The target is a flavin reductase like domain-containing protein from Gammaproteobacteria.

Target sequence: MTQINQHRSLRDAFGQFATGVTVVTSRGQQGQPIGLTANSFASVSLEPPMVSWCIDKSSNRFAEFERADHYTISVLTAEQQAISNLFAMRSWDDTVFDDTEWFTGPNDVPQLPDVSARFHCQTTHRYAGGDHLIIVGTVLEFESTPKAPLLFFQGEYNALK

Starting binder: RLPSYEELAEEVYDRYYDEIEEIAEENNLTFVDIEPYIHHGGNYIYFKFLDDDDDDVYYYIRV

In silico complex, binder last:
């Protein structure tokens, strides 16, 4: 463990930008389902359809998501805070998928049910971003169902009023 | 089937128990709580302590 240092005020400033919350899923090198909570999702392009997200180079899942050719980004609903916590606090644990419902999607990638949107992606670009890797994917398939989103603001979960 | 925040926090406490106790003893701190924090595709787990003046002291891991 590391005592908190000079980056606290910058993290607080970043937290003023409200985001949605996603879970990114793929398969590990041994074929096991893997997943990670992230709030860095952004749309990039309509033609071709592209999205981006960032992964911390010190994440326990970094090597696996860096190498992944396919992944799915699931946009969480206001009812899915427990799913967000699961994939944020136990990302190192290969058995995390034993505690939640999931199914096999396109290209054998795990997907979560009852989400507001999902984007099944092929990894297209990897750009350095300091202590993160920016992953850009081409959207091969997507689905959406209008639902109230889970939000993250000022280091806390939130919801639309 | 889905674990609560409290159940997840207990799993993290159990996993890091020896380090939490070591930090508390070595630095004269009292452990208080665990707080998750989402940052861009890295997740932090914050470990909150109190010092002798009841001021917050935080340690963290990236997960």
């Amino acid at each position: 463990m590391t005592q908190i240092n000079q980056h606290r005020s910058l993290r607080d400033a970043f937290g003023q930008f409200a985001t949605g919350v996603t879970v990114v899923t793929s398969r590990g090198q041994q074929g096991q389902p893997i997943g990670l909570t992230a709030n860095s999702f952004a749309s990039v392009s309509l033609e071709p359809p592209m999205v981006s997200w960032c992964i911390d180079k010190s994440s326990n899942r970094f090597a696996e998501f860096e190498r992944a050719d396919h992944y799915t980004i699931s946009v969480l609903t206001a009812e899915q805070q427990a799913i967000s916590n699961l994939f944020a606090m136990r990302s190192w644990d290969d058995t995390v998928f034993d505690d939640t419902e999931w199914f096999t999607g396109p290209n054998d990638v795990p997907q979560l049910p009852d989400v507001s949107a999902r984007f099944h992606c092929q990894t297209t670009h990897r750009y350095a971003g300091g202590d993160h890797l920016i992953i850009v994917g081409t959207v091969l398939e997507f689905e959406s169902t209008p639902k109230a989103p889970l939000l993250f603001f000022q280091g806390e979960y939130n919801a639309l009023k | 089937r889905l674990p609560s925040y409290e159940e997840l926090a207990e799993e993290v406490y159990d996993r890091y128990y020896d380090e939490i106790e070591e930090i508390a003893e070595e630095n004269n701190l009292t452990f208080v709580d665990i707080e998750p924090y989402i940052h861009h595709g890295g997740n932090y787990i914050y470990f909150k302590f109190l010092d002798d003046d009841d001021d917050d002291v935080y340690y963290y891991i990236r997960v």

All structures and binding outcomes here are computed, not measured.

## Candidate 1

The computed verdict on E11W/R62E is that it is inconsequential. Binder position 11 trades its salt bridge to target R90 for packing against R90, W92 and D93. Position 62 loses its bridge to target D56, placing a like charge nearby, but hydrogen-bonds to S58. The new contacts may offset the lost bridges. The starting design remains the incumbent, the best so far.

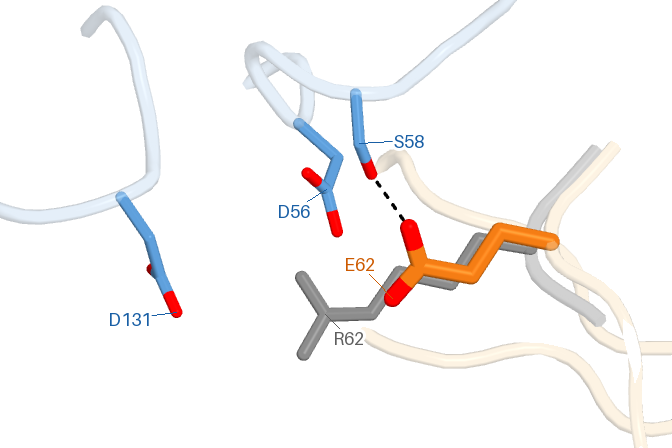
R62E near target D56 and S58, with the old side chain gray, the new one orange and target residues blue. Throughout, dashed lines are the polar contacts of just the one model drawn; the discussion ignores those that don't recur across predictions.

## Candidate 2

Against the incumbent, H40Y/F47Y/V63F ranks about equally for predicted binding and is set aside. The loop tyrosine at 40 adds contacts with target F14 and H132, while positions 47 and 63 let go of target M1 and W92, respectively. Gains and losses plausibly cancel.

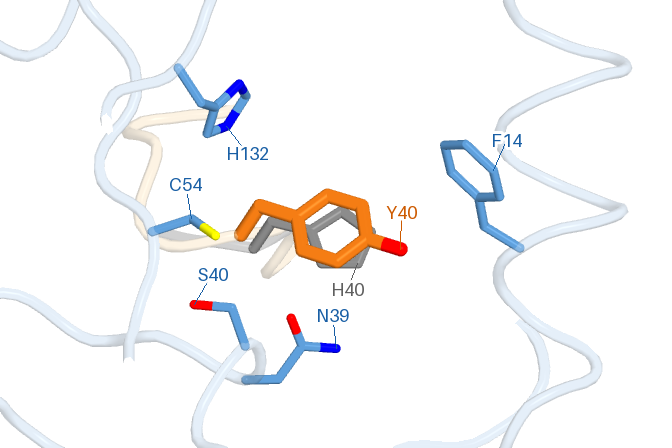
H40Y beside target F14, N39, S40 and H132.

## Candidate 3

According to the prediction, E19F/Y60H makes the binder no better or worse at holding the target. The binder's F19 still packs on target M1 but cannot hydrogen-bond to its backbone. In strand 3, position 60 loses its backbone pairing with target T2. These bonds seem individually modest, and the incumbent stands.

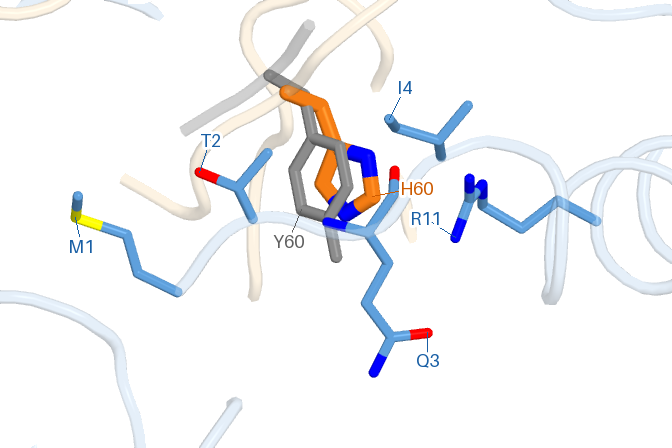
Y60H near target T2, Q3, I4 and R11.

## Candidate 4

With I38S/Y58F, the modelled association seems to hold, and nothing is adopted. The binder's I38, in strand 1, packs against target T37, A38, N39, F152 and Y157, whereas serine only grazes the site. Binder F58 keeps its backbone pairing with target I4 and reaches R8, which may compensate.

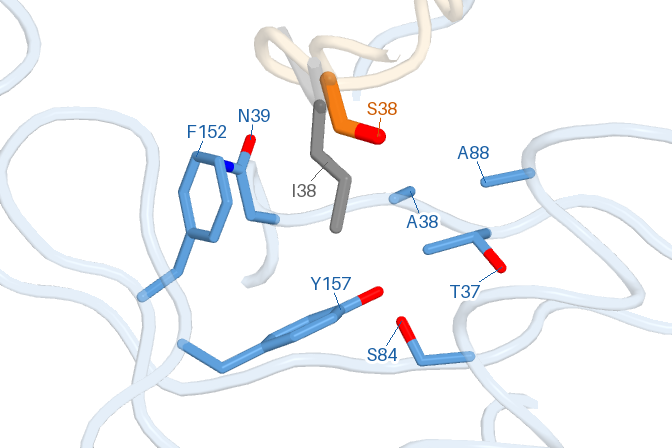
I38S facing target T37, N39, F152 and Y157.

## Candidate 5

G42P/R62Q is predicted to leave complex formation unaffected. Proline in strand 2 adds packing on target T37 and N39, while glutamine rests on target D56 without a salt bridge. Again that bridge looks dispensable. The starting design stays.

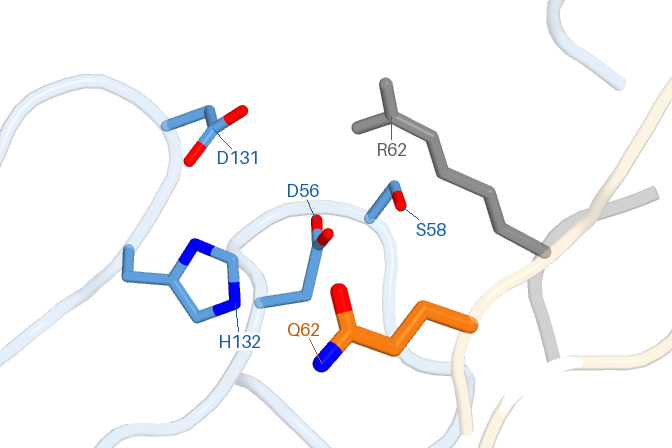
R62Q near target D56 and S58.

## Candidate 6

The H40K/I61V mutant is expected to bind more avidly than the incumbent, and replaces it. The binder's K40 adds a backbone-to-backbone hydrogen bond with target N39 and packs on H132, to which neighbouring binder H39 now bonds. Valine at 61 keeps the contact with target M1. Since tyrosine at 40 also reached H132 without a net gain, better backbone pairing is a likelier explanation, though neither substitution is isolated.

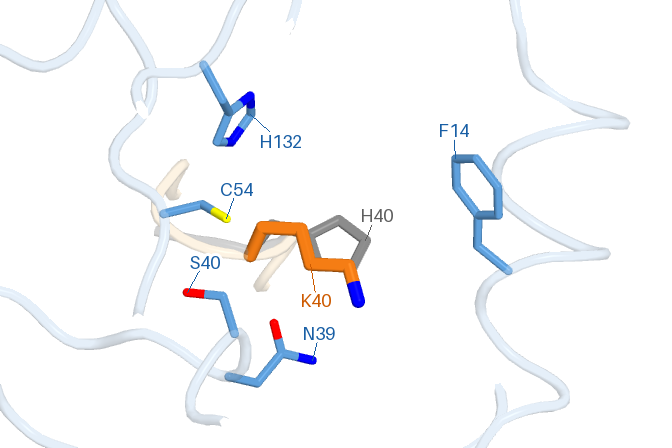
H40K beside target N39, S40 and H132.

## Candidate 7

For L2S/Y16G, the computed verdict is strongly detrimental, and the pair is rejected. In the incumbent, L2 packs on target A82 and I83, and Y16 in the helix packs on target M1. The variant cannot be placed reliably, so its contacts are unknown. Both substitutions remove hydrophobic surface, and glycine may also destabilize the helix.

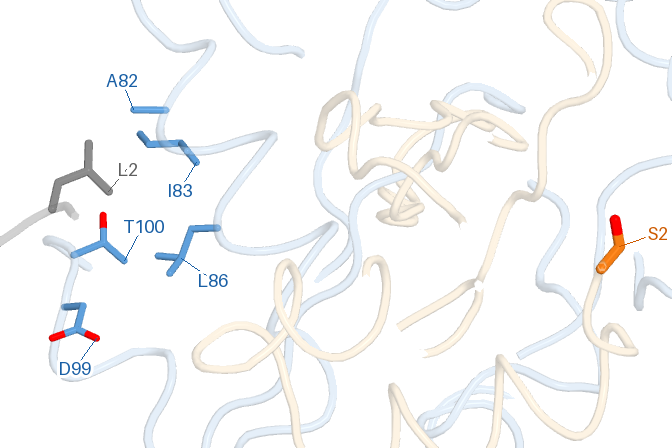
L2S, laid onto the earlier design's pose, near target A82, I83 and T100.

## Candidate 8

E11D/N43F ranks below the incumbent for predicted binding and is dropped. The shorter aspartate hardly reaches target R90. In strand 2, N43 hydrogen-bonds to the backbone of target T37 and packs on A88, while phenylalanine finds no lasting contact. As position 11 has already given up its bridge without net cost, suspicion falls on N43F.

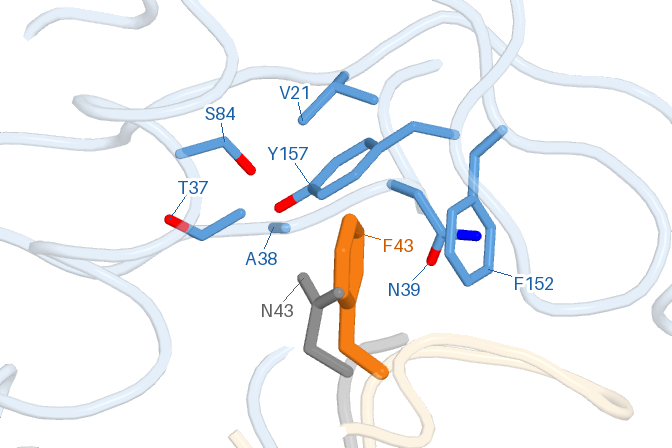
N43F near target T37, A38 and N39, with the old binder laid onto the new pose.

## Candidate 9

In the model, H39M/R62Y leaves the binder's hold on the target about the same. Methionine in strand 1 packs on target R11 and F14, but the backbone bond to H132 disappears. Tyrosine replaces a hydrogen bond to target S58 with packing on D56 and S58. The exchange appears even, and the incumbent stays.

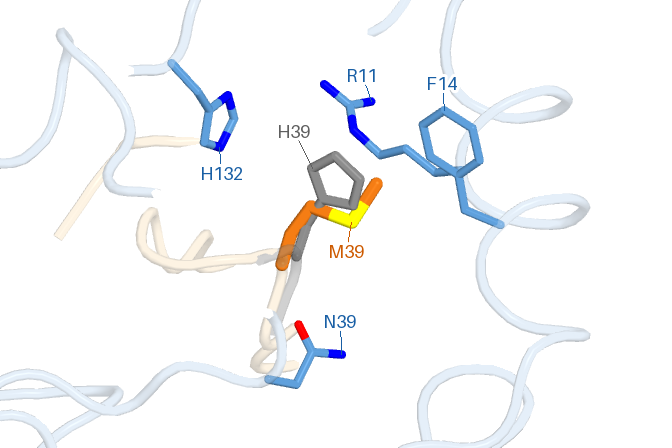
H39M beside target R11, F14 and H132.

## Candidate 10

With E19K/P36L/R62N, the predicted association seems to improve, giving a new incumbent. In strand 1, P36 packs only on target M89; leucine extends to N85 and A88 and should suit a strand better. Binder N62 hydrogen-bonds to both target D56 and S58, while K19 still packs on target M1 without the earlier hydrogen bond. Broader packing and better polar pairing may share the credit.

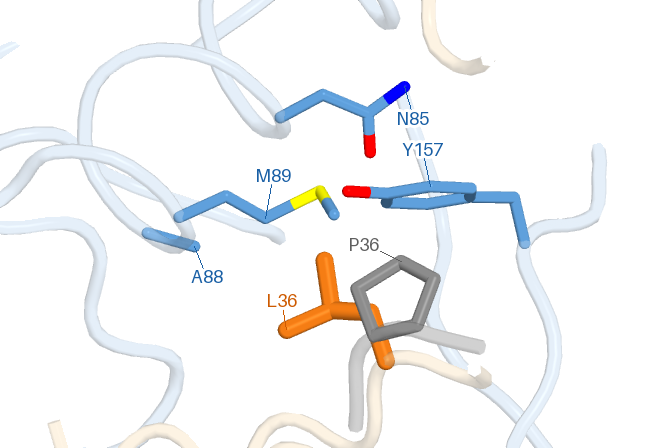
P36L against target N85, A88 and M89.

## Candidate 11

I38L/G41Y/V61W is predicted to disfavor complex formation and is discarded. Leucine loses contact with target A38 and N39, and tryptophan merely keeps target M1. Tyrosine at 41 reaches target F14 and H132 but forfeits glycine's backbone pairing with C54 and D56. Binder K40 also loses its pairing with target N39, suggesting that this loop needs glycine's conformational freedom.

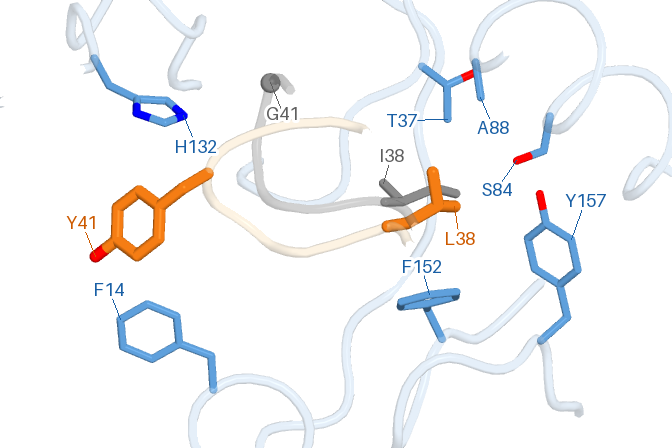
I38L and G41Y among target F14, T37, H132, F152 and Y157.

## Candidate 12

The P3L/I38F mutant is expected to bind far less avidly than the incumbent, which is retained. Near the binder's N-terminus, position 3 loses its packing on target L86 and D99. Phenylalanine at 38 gains target A88 but loses A38 and N39. An ill-fitting ring, a loosened terminus or both could be responsible.

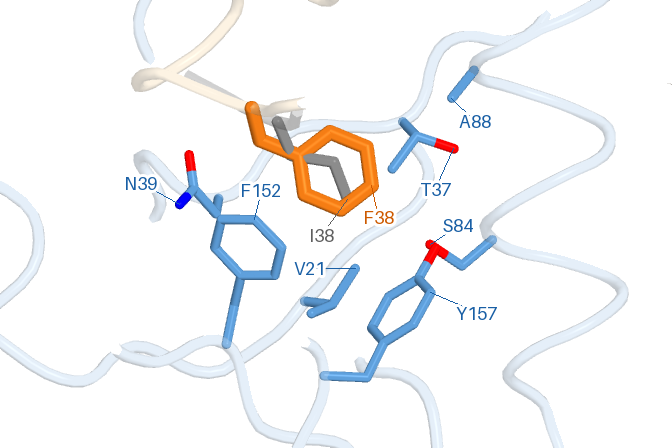
I38F among target T37, A88, F152 and Y157.

## Candidate 13

The computed verdict on Y5H/Y16N is detrimental, so neither is kept. These helix positions still touch target M89 and M1, respectively, and the contacts explain little. Smaller, more polar side chains may simply cover the methionines less well.

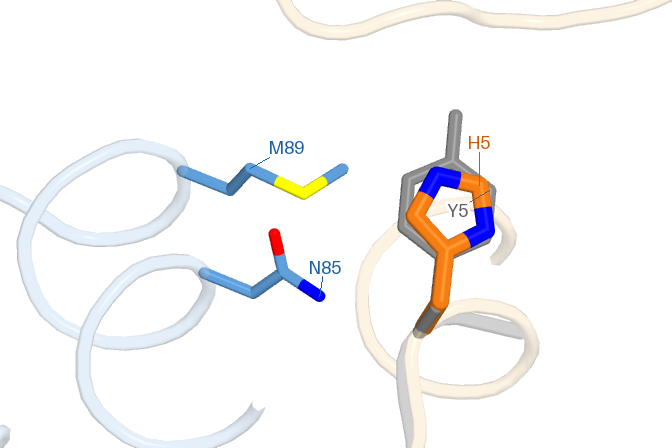
Y5H near target N85 and M89.

## Candidate 14

Compared with the incumbent, Y37R/Y46K ranks lower for predicted binding and is rejected. Both binder tyrosines pack on and hydrogen-bond to target R11, with Y37 also touching F152 and Y46 touching I4. The replacements lose these contacts, and the lysine sits near target R8. Positive charge probably suits this arginine-bearing helix poorly.

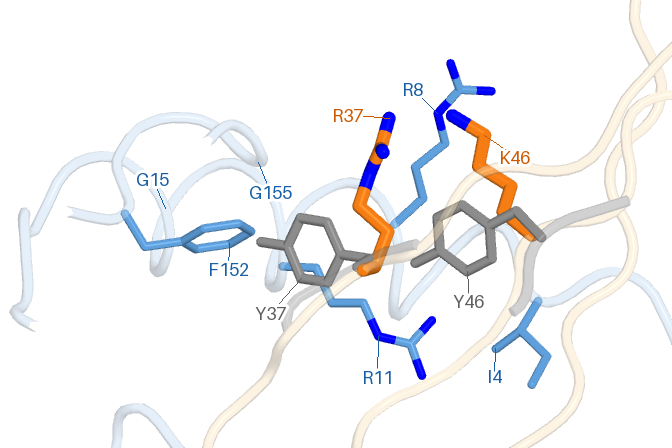
Y37R and Y46K near target I4, R8, R11 and F152.

## Candidate 15

The prediction has L2M/I38M making the binder worse at holding the target, so the incumbent remains. Position 2 exchanges target I83 for L86, and position 38 exchanges target A38 for V21. Packing stays similar in extent, leaving the cause unclear, although flexible methionines may pay more to become ordered.

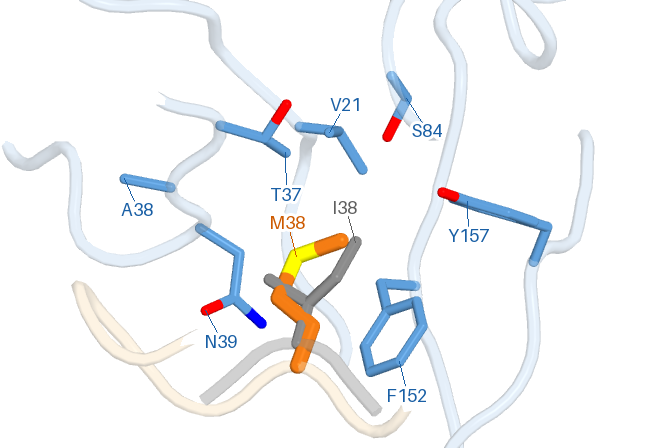
I38M among target V21, T37, N39, F152 and Y157.

## Candidate 16

With A9Y/E11D/I45L, the computed association seems to hold, and the incumbent is unchanged. Position 9 only skims target M89 before and after, and position 45 loosens its contact there. Aspartate again gives up the bridge to target R90, now without net cost, strengthening the case against N43F in candidate 8.

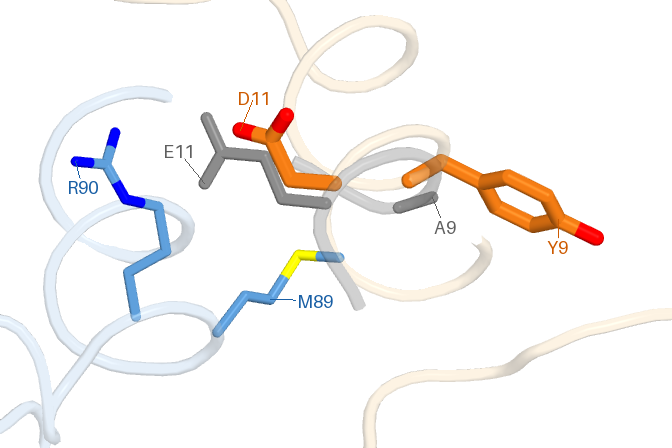
E11D and A9Y near target M89 and R90.

## Candidate 17

Y5F/H39F is predicted to favor complex formation and becomes the incumbent. The binder's F5 still packs on target M89, while F39 keeps target F14 and adds H132. Binder G41 also gains a backbone bond to target H132. Nonpolar rings plausibly complement both the methionine and the aromatic patch, though their contributions cannot be separated.

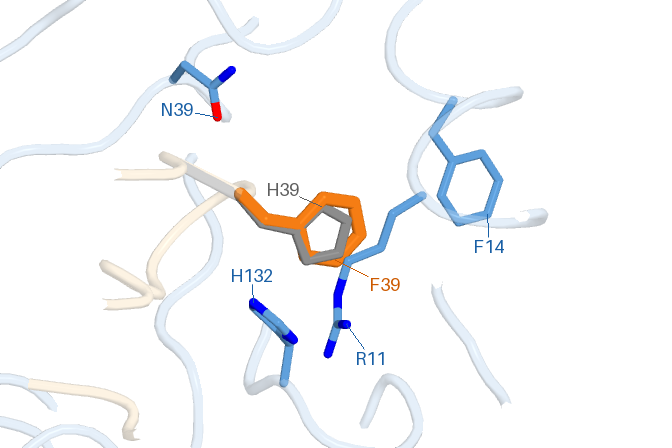
H39F against target F14 and H132.

## Candidate 18

The F5I/Y46F mutant is expected to bind less avidly than the incumbent and is not adopted. Isoleucine keeps target M89 and adds N85, phenylalanine keeps target I4, and binder Y37 loses its hydrogen bond to the backbone of target R11. The contacts give only a partial explanation. Position 5 may prefer a flat ring, or the hydroxyl at 46 may help organize the region around target R11.

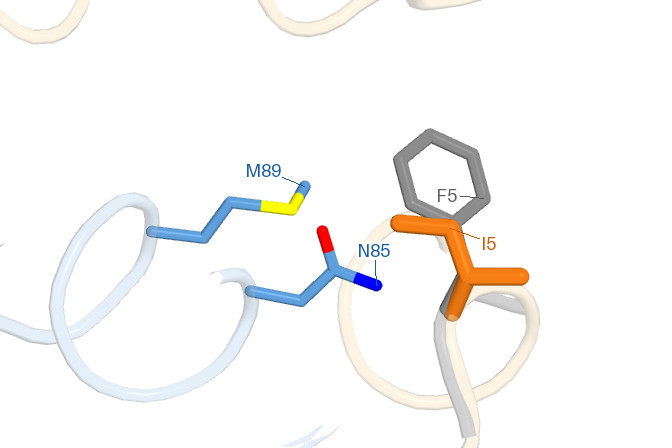
F5I near target N85 and M89.

## The final design

The overall best is candidate 17, carrying Y5F/E19K/P36L/H39F/H40K/I61V/R62N. Its interface is confidently modelled, and its predicted binding is far better than the starting design's.

Final binder: RLPSFEELAEEVYDRYYDKIEEIAEENNLTFVDIELYIFKGGNYIYFKFLDDDDDDVYYYVNV

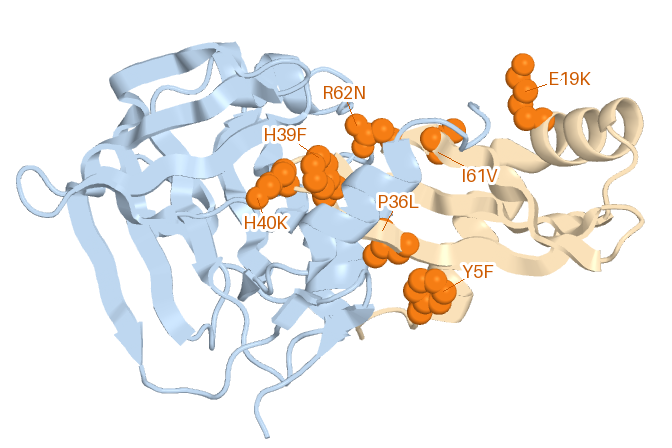
The final complex, with the target pale blue, the binder pale orange and side chains that differ from the start as orange spheres.

## What the target wants

Because substitutions come in groups, preferences at single positions are inferences. The predictions favor hydrophobic cover over target A82 to M89, supplied by binder L2, P3, F5, L8 and L36. They also favor an aromatic Y16 against target M1, beside the binder's third strand, which pairs with the backbone of target T2 and I4.

In the centre, the predictions favor isoleucine at binder position 38 against target F152 and Y157, and phenylalanine at 39 against target F14 and H132. Binder K40 and G41 supply backbone bonds to target N39, C54 and D56. Asparagine suits binder positions 43 and 62, bonding to target T37 and to D56 and S58, respectively. Tyrosines are preferred at binder positions 37 and 46, near target R11 and I4.

The predictions argue against small or polar replacements at binder positions 2 and 16, bulky rings at 41 and 43, and positive charges at 37 and 46. At 38, serine is tolerated in its one pairing, while leucine, methionine and phenylalanine appear only in candidates predicted to bind more weakly. The salt bridges to target R90 and D56 appear optional.